# Designing a minibinder against ribosomal protein uL16c

A loop phenylalanine is the most distinctive residue of this site on uL16c, a large ribosomal subunit protein from flowering plants (Mesangiospermae). Its ring faces the beta sheet of the starting design, an 86-residue minibinder.

Target sequence: MSFMLSPKRTKFRKEHRGRMRGIASQGSRISFGRYALQALEPAWITSRQIEAGRRAMTRNIRRGGKIWVRIFPDKPVTVRSTETRMGSGKGSPEYWVAVVKPGTILYEMGGVAENIARKAISIAGSKMPIRTQFIISDSDSE

Starting binder: MSKEELYEKIEEKIIEGAIEWLREYKGENPYIISDYLSPDILMVAKLEKEKGSKKLKVRVVYEYDDGKIGIEDYEYEIKEIEELEQ

Predicted starting complex, target first:
Amino acid sequence: MSFMLSPKRTKFRKEHRGRMRGIASQGSRISFGRYALQALEPAWITSRQIEAGRRAMTRNIRRGGKIWVRIFPDKPVTVRSTETRMGSGKGSPEYWVAVVKPGTILYEMGGVAENIARKAISIAGSKMPIRTQFIISDSDSE
Amino acid sequence: MSKEELYEKIEEKIIEGAIEWLREYKGENPYIISDYLSPDILMVAKLEKEKGSKKLKVRVVYEYDDGKIGIEDYEYEIKEIEELEQ
Repeated sequence: MSFMLSPKRTKFRKEHRGRMRGIASQGSRISFGRYALQALEPAWITSRQIEAGRRAMTRNIRRGGKIWVRIFPDKPVTVRSTETRMGSGKGSPEYWVAVVKPGTILYEMGGVAENIARKAISIAGSKMPIRTQFIISDSDSE
Repeated sequence: MSKEELYEKIEEKIIEGAIEWLREYKGENPYIISDYLSPDILMVAKLEKEKGSKKLKVRVVYEYDDGKIGIEDYEYEIKEIEELEQ
């Protein structure tokens, strides 16, 4: 059964939460799963690229695992009206991006065998605009 | 899709994710959801909870195929979410 809550909704204003840290999270280490996709280059990654990677991984692990997205597109990108350099007001945000640095974890995965994770994560990496790599969590227990 | 239908779908995805996150991870570490609300509307949401807080904070970015973008901030009482688990 579906339900509806009446949440307190606030329209976005000029908040600086993302700017306080300046960039996507400091998540350069695996926090949730055993496997991850790590960025090797800086980039601005759009909401659509984030979802494309997630869908690619979901499609490739079927029902046997979990996927965690580690980046969030909290940077608005505004396109100015360069065609009319006079008198135009400020542009509205045209899209939102996650700002990624080398070492940033993009996705995590767990609950699947390594060969499945490697394939799924490789395909997710092909959706990214930069070079990425597959990494495995350090485990100190057996 | 009407504004009301949009908000209903957004909330549905948030509640599904929040229940799992609170149960499995006790609301620790920001939790990010990415999915399509419809074939032509993409949503990305970030769920956060401050230590000791009774409130869940959510920021949602949604994008239409024609490039229109919305951003919303939501605040939920965690107790209410936990009660919906039943």

That residue is target Phe72, and the site also offers Pro73, Trp96 and a helix carrying Ser47, Arg48, Glu51, Arg54 and Arg55. Every structure and every effect on binding here is computed, with no experiment behind it. Each design makes one or more replacements in the binder, starting from the best design so far.

## 1. E63W

Binder Glu63, on strand 3, forms a salt bridge with target Arg48. E63W is predicted to underperform the starting design. No reliable pose emerges, so the new contacts are unknown. A likely reason is that tryptophan removes the negative charge that paired with the arginine, while also demanding more room.

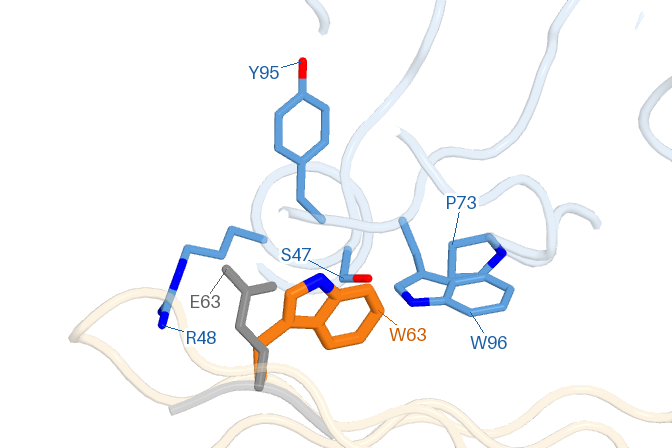
E63W near target Ser47, Arg48 and Trp96, with the old side chain gray, the new one orange and target residues blue. Only one of the repeated predictions is pictured each time, with dashes for its possible hydrogen bonds; a bond that most other predictions lack is treated as absent in the text.

## 2. I32A

On strand 1, binder Ile32 rests against target Val69, Arg70, Ile71 and Phe72. Predicted binding is impaired under I32A, and the binder's placement becomes uncertain. Alanine's single methyl group probably cannot cover the surface that the branched isoleucine buries.

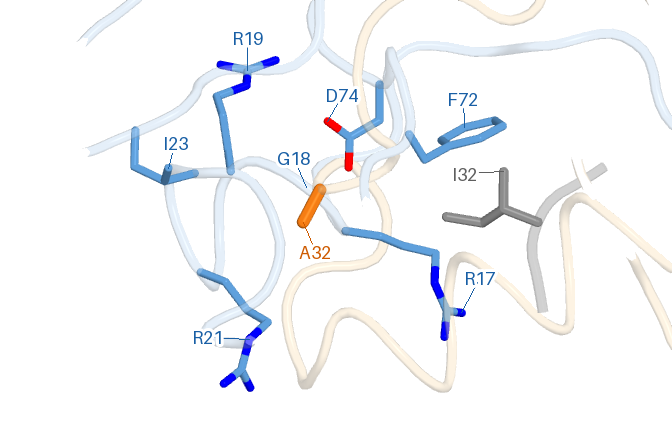
I32A, shown with target residues including Arg17, Phe72 and Asp74.

## 3. D35N

Binder Asp35, also on strand 1, only grazes target Glu51 and Arg54. With D35N present, the binder's hold is expected to loosen. There is no dependable structure to inspect. Asparagine keeps the shape but drops the charge, so attraction to the target helix's arginines may matter even without close contact.

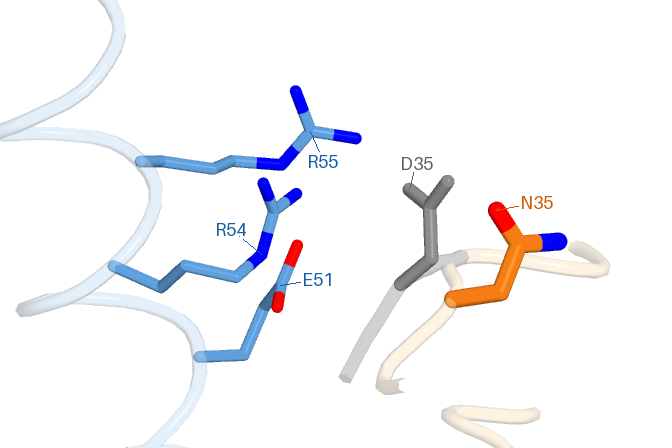
D35N beside target Glu51, Arg54 and Arg55.

## 4. E75D

Binder Glu75, on strand 4, makes a backbone-to-backbone hydrogen bond with target Lys8. Relative to the starting design, E75D is predicted to bind worse, and its pose is unresolved. Aspartate keeps both the charge and the backbone groups, so the original contact does not explain the loss.

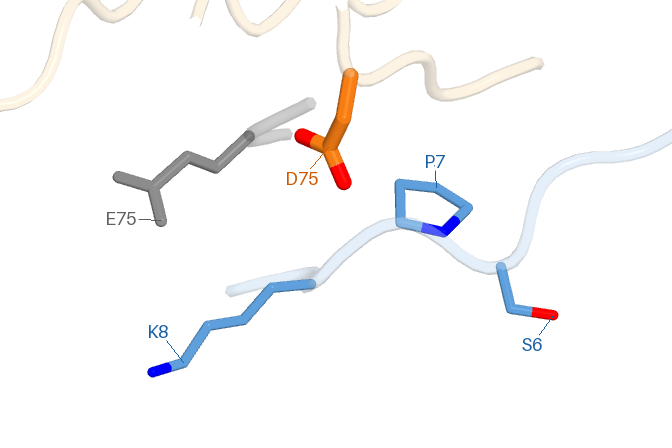
E75D alongside target Ser6, Pro7 and Lys8.

## 5. V44Q/D65E/I71K

Binder Val44, on strand 2, lies against target Phe72 and Pro73. The binder's loop residue Asp65 brushes target Arg48, and its Ile71, on strand 4, meets target Phe12 and Trp96.

I'd call V44Q/D65E/I71K a predicted loser for binding, with no convincing docked arrangement. Putting polar side chains against aromatic rings is a plausible cause, though no single replacement can be blamed.

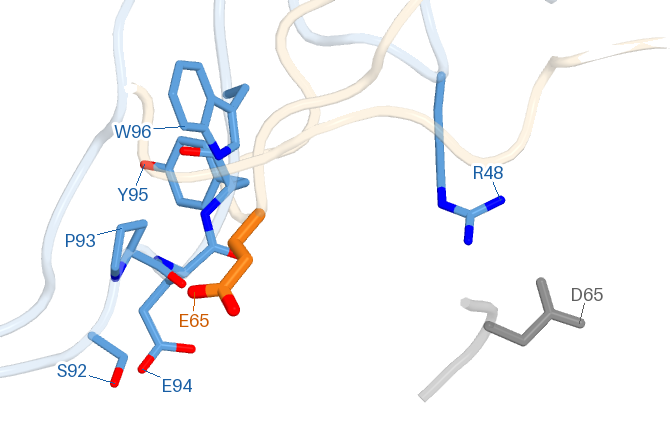
D65E with target Arg48, Glu94, Tyr95 and Trp96.

## 6. E75Q

This replacement returns to binder Glu75, whose backbone pairs with that of target Lys8. In the calculation, E75Q underperforms the starting design and yields no trustworthy pose. Glutamine keeps the length and aspartate kept the charge, yet both fall short. Both properties may matter, although a backbone contact cannot tell us why.

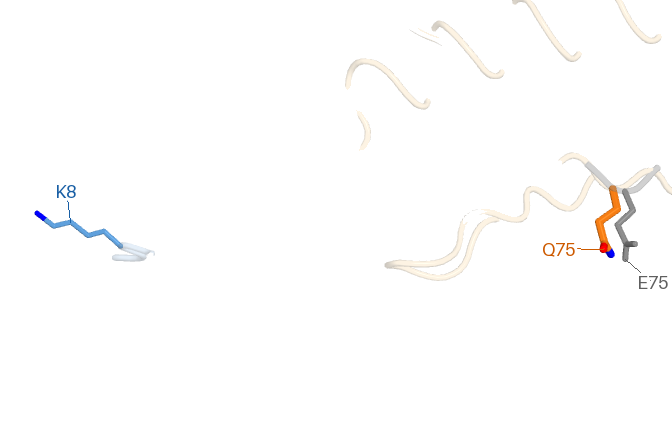
E75Q next to target Lys8.

## 7. S34V/Y36Q/L42F

These binder positions, on strands 1 and 2, face the target helix. Ser34 hydrogen-bonds to target Glu51 and, through backbone, to Arg54. Tyr36 leans on target Glu51 and Arg55, and Leu42 on target Ser47 and Glu51.

Modelled binding is impaired under S34V/Y36Q/L42F, and the complex is poorly defined. The lost serine hydroxyl, the lost tyrosine ring or the added bulk at 42 could each contribute.

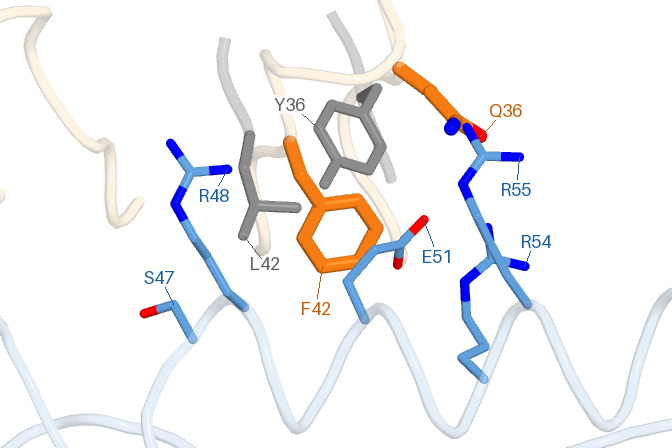
L42F and Y36Q with target Ser47, Glu51 and Arg55.

## 8. V61F/I78M/E80L

Binder Val61, on strand 3, touches target Trp96. In binder helix 2, Ile78 has no consistent contact and Glu80 just reaches target Leu5. Provided V61F/I78M/E80L is present, the hold is predicted to tighten greatly, and this becomes the best design so far.

The binder repositions, with Phe61 against target Ser47, Phe72, Pro73 and Trp96. Binder Tyr36 and Glu63 gain hydrogen bonds to target Glu51 and Ser47, respectively. Neither Met78 nor Leu80 holds a steady contact. It is tempting to credit the ring for filling a hydrophobic gap, but the helix replacements arrive with it and could act through the fold or pose.

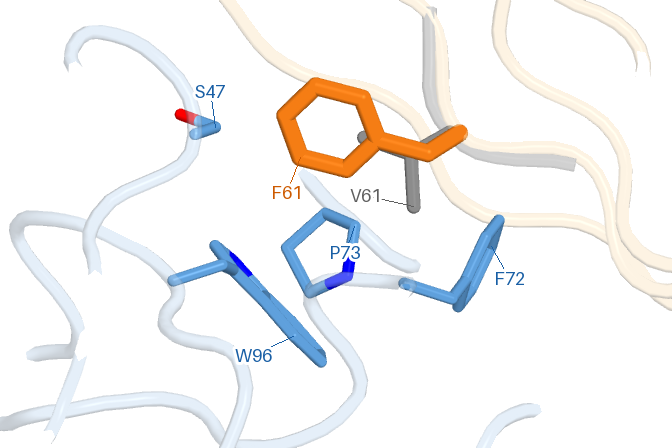
V61F among target Ser47, Phe72, Pro73 and Trp96.

## 9. Y25A/I32A/K46R

Binder Tyr25, in helix 1, contacts target Phe32 and Trp68, while binder Ile32 covers target Val69 through Phe72. Lys46, on binder strand 2, touches target Phe72 and forms a salt bridge with Asp74.

Relative to the best design so far, Y25A/I32A/K46R is expected to bind far worse. No pose can be assigned with confidence. Arginine preserves the charge, so I suspect the alanines, especially as I32A was unfavorable alone.

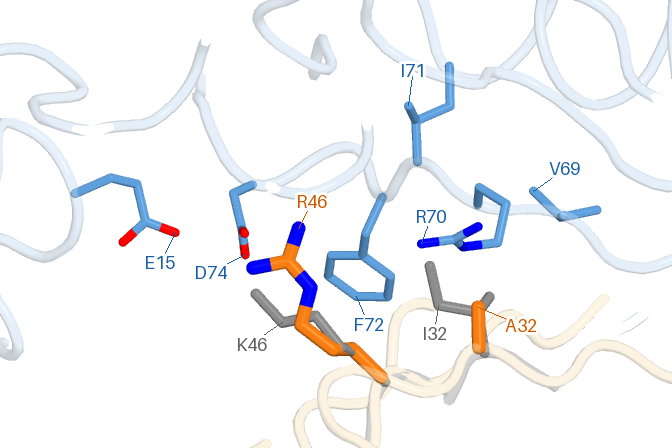
I32A and K46R with target Val69 through Phe72, and Asp74.

## 10. D73H

Binder Asp73, on strand 4, skims target Pro7, Lys8, Arg9 and Phe12. I'd call D73H a loser for computed binding. His73 makes only glancing contact with target Arg9, Thr10, Lys11 and Glu15. Losing a negative charge beside this basic stretch may outweigh packing gained elsewhere, such as binder Tyr74 on target Arg9.

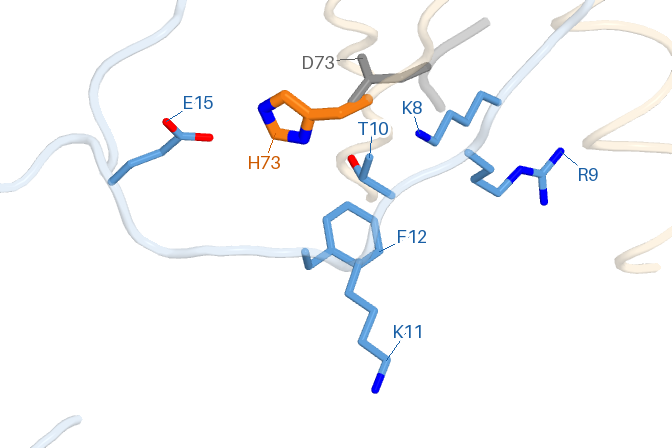
D73H near target Lys8 through Phe12, and Glu15.

## 11. V44F

In the current pose, binder Val44 contacts just target Phe72. V44F is predicted to outperform the best design so far and is carried forward.

Phe44 keeps that contact and extends to target Ser47, Ile50 and Pro73, while binder Pro30 picks up target Ser25. The larger ring appears to span the space between the target's helix and its Phe72 loop, burying surface beyond valine's reach.

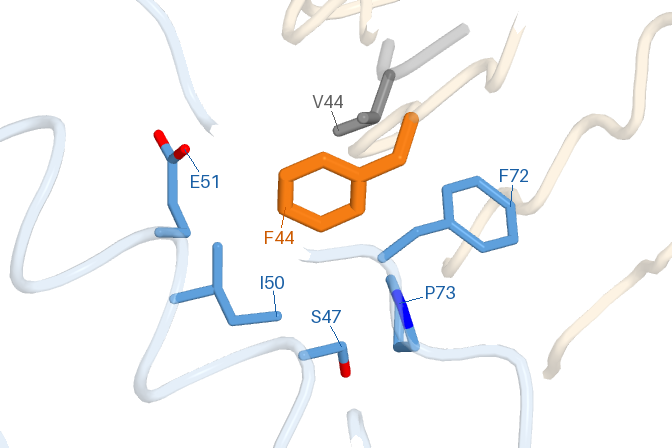
V44F among target Ser47, Ile50, Glu51, Phe72 and Pro73.

## 12. Y76H

Binder Tyr76, on strand 4, sits against target Pro7. Predicted binding is essentially preserved under Y76H, which is not carried forward. Histidine scarcely reaches the proline, while elsewhere binder Arg59 gains a salt bridge with target Asp74. Either the tyrosine contact is worth little or the other changes offset its loss.

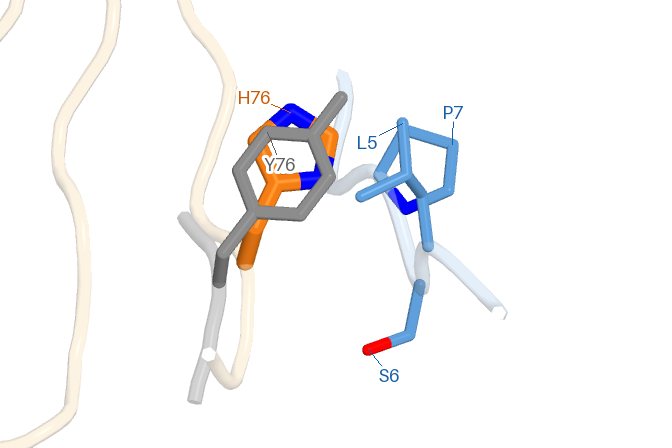
Y76H beside target Leu5, Ser6 and Pro7.

## 13. Y7W/G70W/I71K

Binder Tyr7 (helix 1) and Gly70 (strand 4) have no lasting target contact, while Ile71 rests on target Trp96. With Y7W/G70W/I71K, the modelled hold loosens.

Trp7 remains disengaged, Trp70 grazes target Lys14, and Lys71 touches target Met20 and Trp96. A charge in those nonpolar surroundings may be costly, which would fit design 5, but I71K is not isolated in either case.

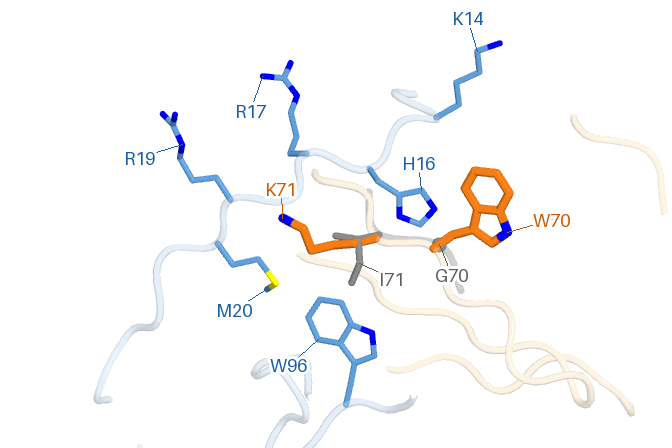
I71K and G70W with target Lys14, Met20 and Trp96.

## 14. I32L/E72S/D73F

Binder Ile32 lies along target Val69 through Phe72. On binder strand 4, Glu72 has no regular partner and Asp73 now brushes target Arg13. Against the best design so far, I32L/E72S/D73F is predicted to bind far worse.

Leu32 keeps the same neighbors, Ser72 meets target Arg13, and Phe73 meets target Phe12, so these contacts do not account for the drop. Removing two acids near a basic segment is one possibility, and a poorer fit of leucine is another.

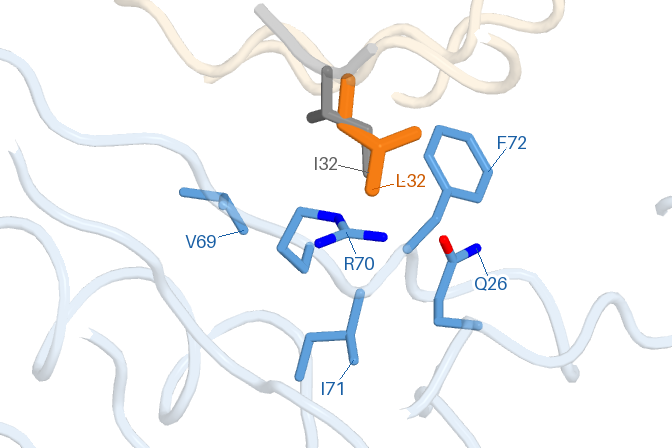
I32L with target Val69, Arg70, Ile71 and Phe72.

## 15. Y25A/Y31T/Y64K

Binder Tyr25 and Tyr31 (strand 1) both contact target Phe32 and Trp68, and binder Tyr64 (strand 3) has a backbone hydrogen bond to target Arg48. I'd call Y25A/Y31T/Y64K a heavy loser for predicted binding.

The pose moves. Ala25 still touches target Phe32 and Thr31 hardly does, while both lose target Trp68. Lys64 only skims target Arg48. Lost aromatic packing is a reasonable explanation, although the effects cannot be separated.

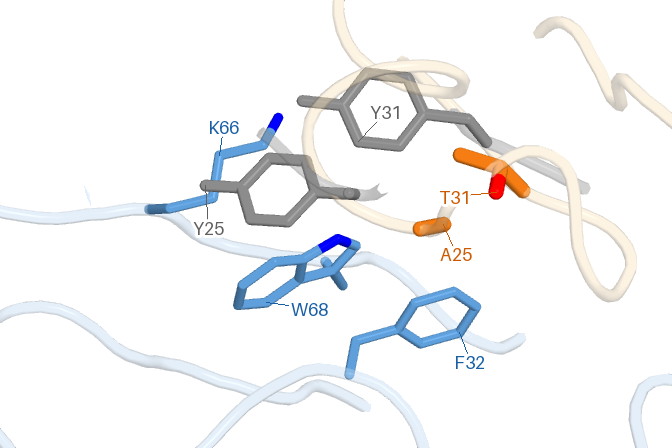
Y25A and Y31T near target Phe32, Lys66 and Trp68.

## 16. R59Q

Binder Arg59, on strand 3, lies against target Phe72. R59Q roughly matches the best design so far in computed binding, so arginine stays. Gln59 keeps the contact, although the pose shifts and binder Lys46 loses its salt bridge to target Asp74. Packing against the ring seems not to require a positive charge at 59.

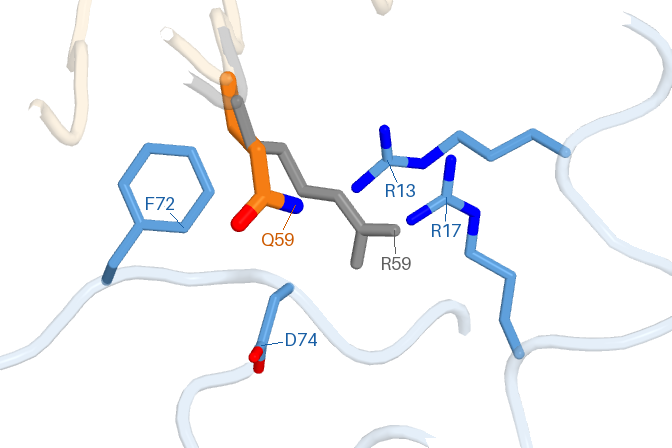
R59Q with target Arg13, Arg17, Phe72 and Asp74.

## 17. F61V

Binder Phe61 contacts target Ser47, Phe72, Pro73 and Trp96, and this replacement restores the original valine. Predicted binding is improved under F61V, making this the best design so far.

After a shift in pose, Val61 touches target Phe72, Pro73, Asp74 and Trp96. Binder Ser34 gains a hydrogen bond to target Glu51, and binder Leu42 settles against target Ser47 and Arg48. Binder Phe44 and Phe61 shared much of the same patch, so removing one ring may let the sheet seat better. A residue that arrives in a successful set is worth retesting once its neighbors change.

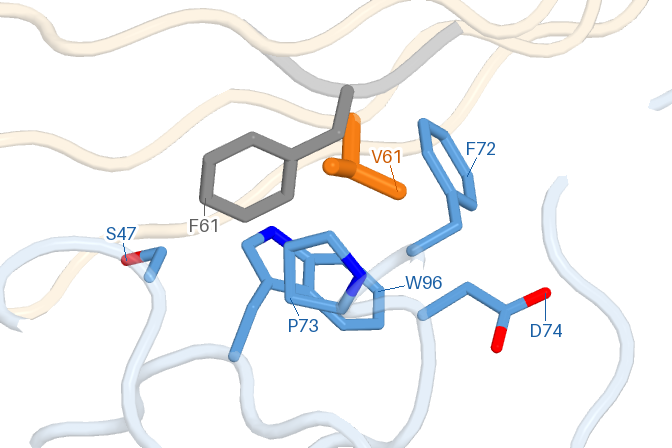
F61V among target Ser47, Phe72, Pro73, Asp74 and Trp96.

## 18. F44I

Binder Phe44 now contacts target Ser47, Ile50, Glu51, Phe72 and Pro73. With F44I in place, the hold is expected to loosen sharply.

Ile44 keeps those partners except Glu51, and binder Val61 loses target Pro73 and Asp74. Hydrophobicity alone seems insufficient. As with valine here, a beta-branched side chain probably fills the space less well than a broad, flat ring.

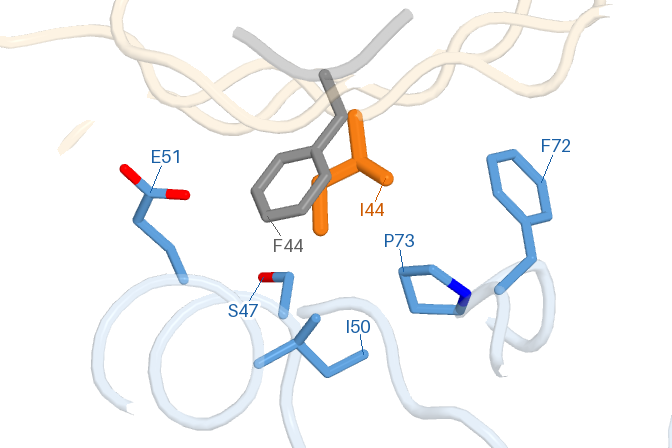
F44I with target Ser47, Ile50, Glu51, Phe72 and Pro73.

## 19. E63F

Binder Glu63 forms a salt bridge with target Arg48, hydrogen-bonds to target Ser47 and the Trp96 backbone, and touches target Tyr95. Relative to the best design so far, E63F is predicted to bind far worse.

Phe63 lies against target Ser47, Pro73 and Trp96 in an altered pose, and binder Leu42 and Phe44 lose some contact with the target helix. As with E63W, the likely lesson is that an aromatic ring cannot replace a carboxylate with well-placed polar partners.

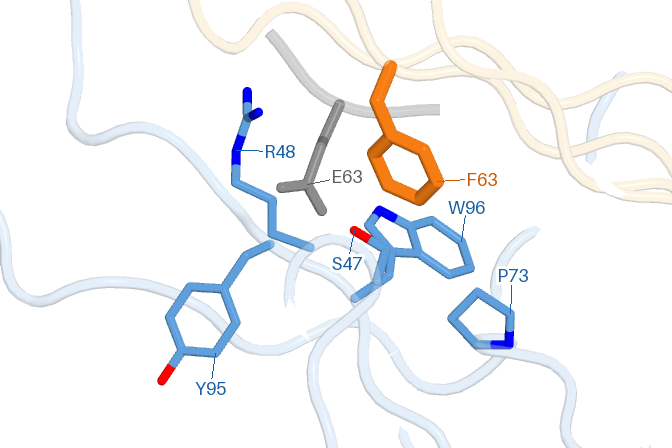
E63F near target Ser47, Arg48, Tyr95 and Trp96.

## What this target wants from a binder

The overall best is design 17, which carries V44F/I78M/E80L and is predicted to bind far better than the start.

Final binder: MSKEELYEKIEEKIIEGAIEWLREYKGENPYIISDYLSPDILMFAKLEKEKGSKKLKVRVVYEYDDGKIGIEDYEYEMKLIEELEQ

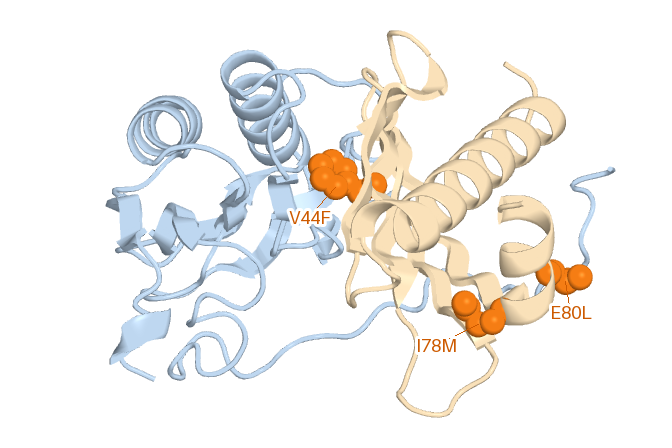
The final complex, with the target pale blue, the binder pale orange and side chains that differ from the start as orange spheres.

The predictions favor a hydrophobic sheet face over target Phe72, Pro73 and Trp96. On the binder, that means phenylalanine at 44, the smaller valine at 61 once that ring is present, and isoleucine at 32. Binder Ile71 and the tyrosines at 25 and 31 look worth keeping, though they were only changed in sets. Met78 and Leu80 are likewise never isolated, although Leu80 ends up against target Leu5.

Around that face, the predictions favor acids, above all binder Glu63 opposite target Ser47 and Arg48. Binder Asp35, which finally pairs with target Arg55, is also preferred, as are Asp73 and Glu75 for less clear reasons. Binder positions 59 and 76 tolerate glutamine and histidine, respectively.

The changes to avoid, by these predictions, are trimming binder position 32 to alanine, giving up the ring at 44, pairing it with a second ring at 61, and trading the favored acids for neutral or aromatic side chains.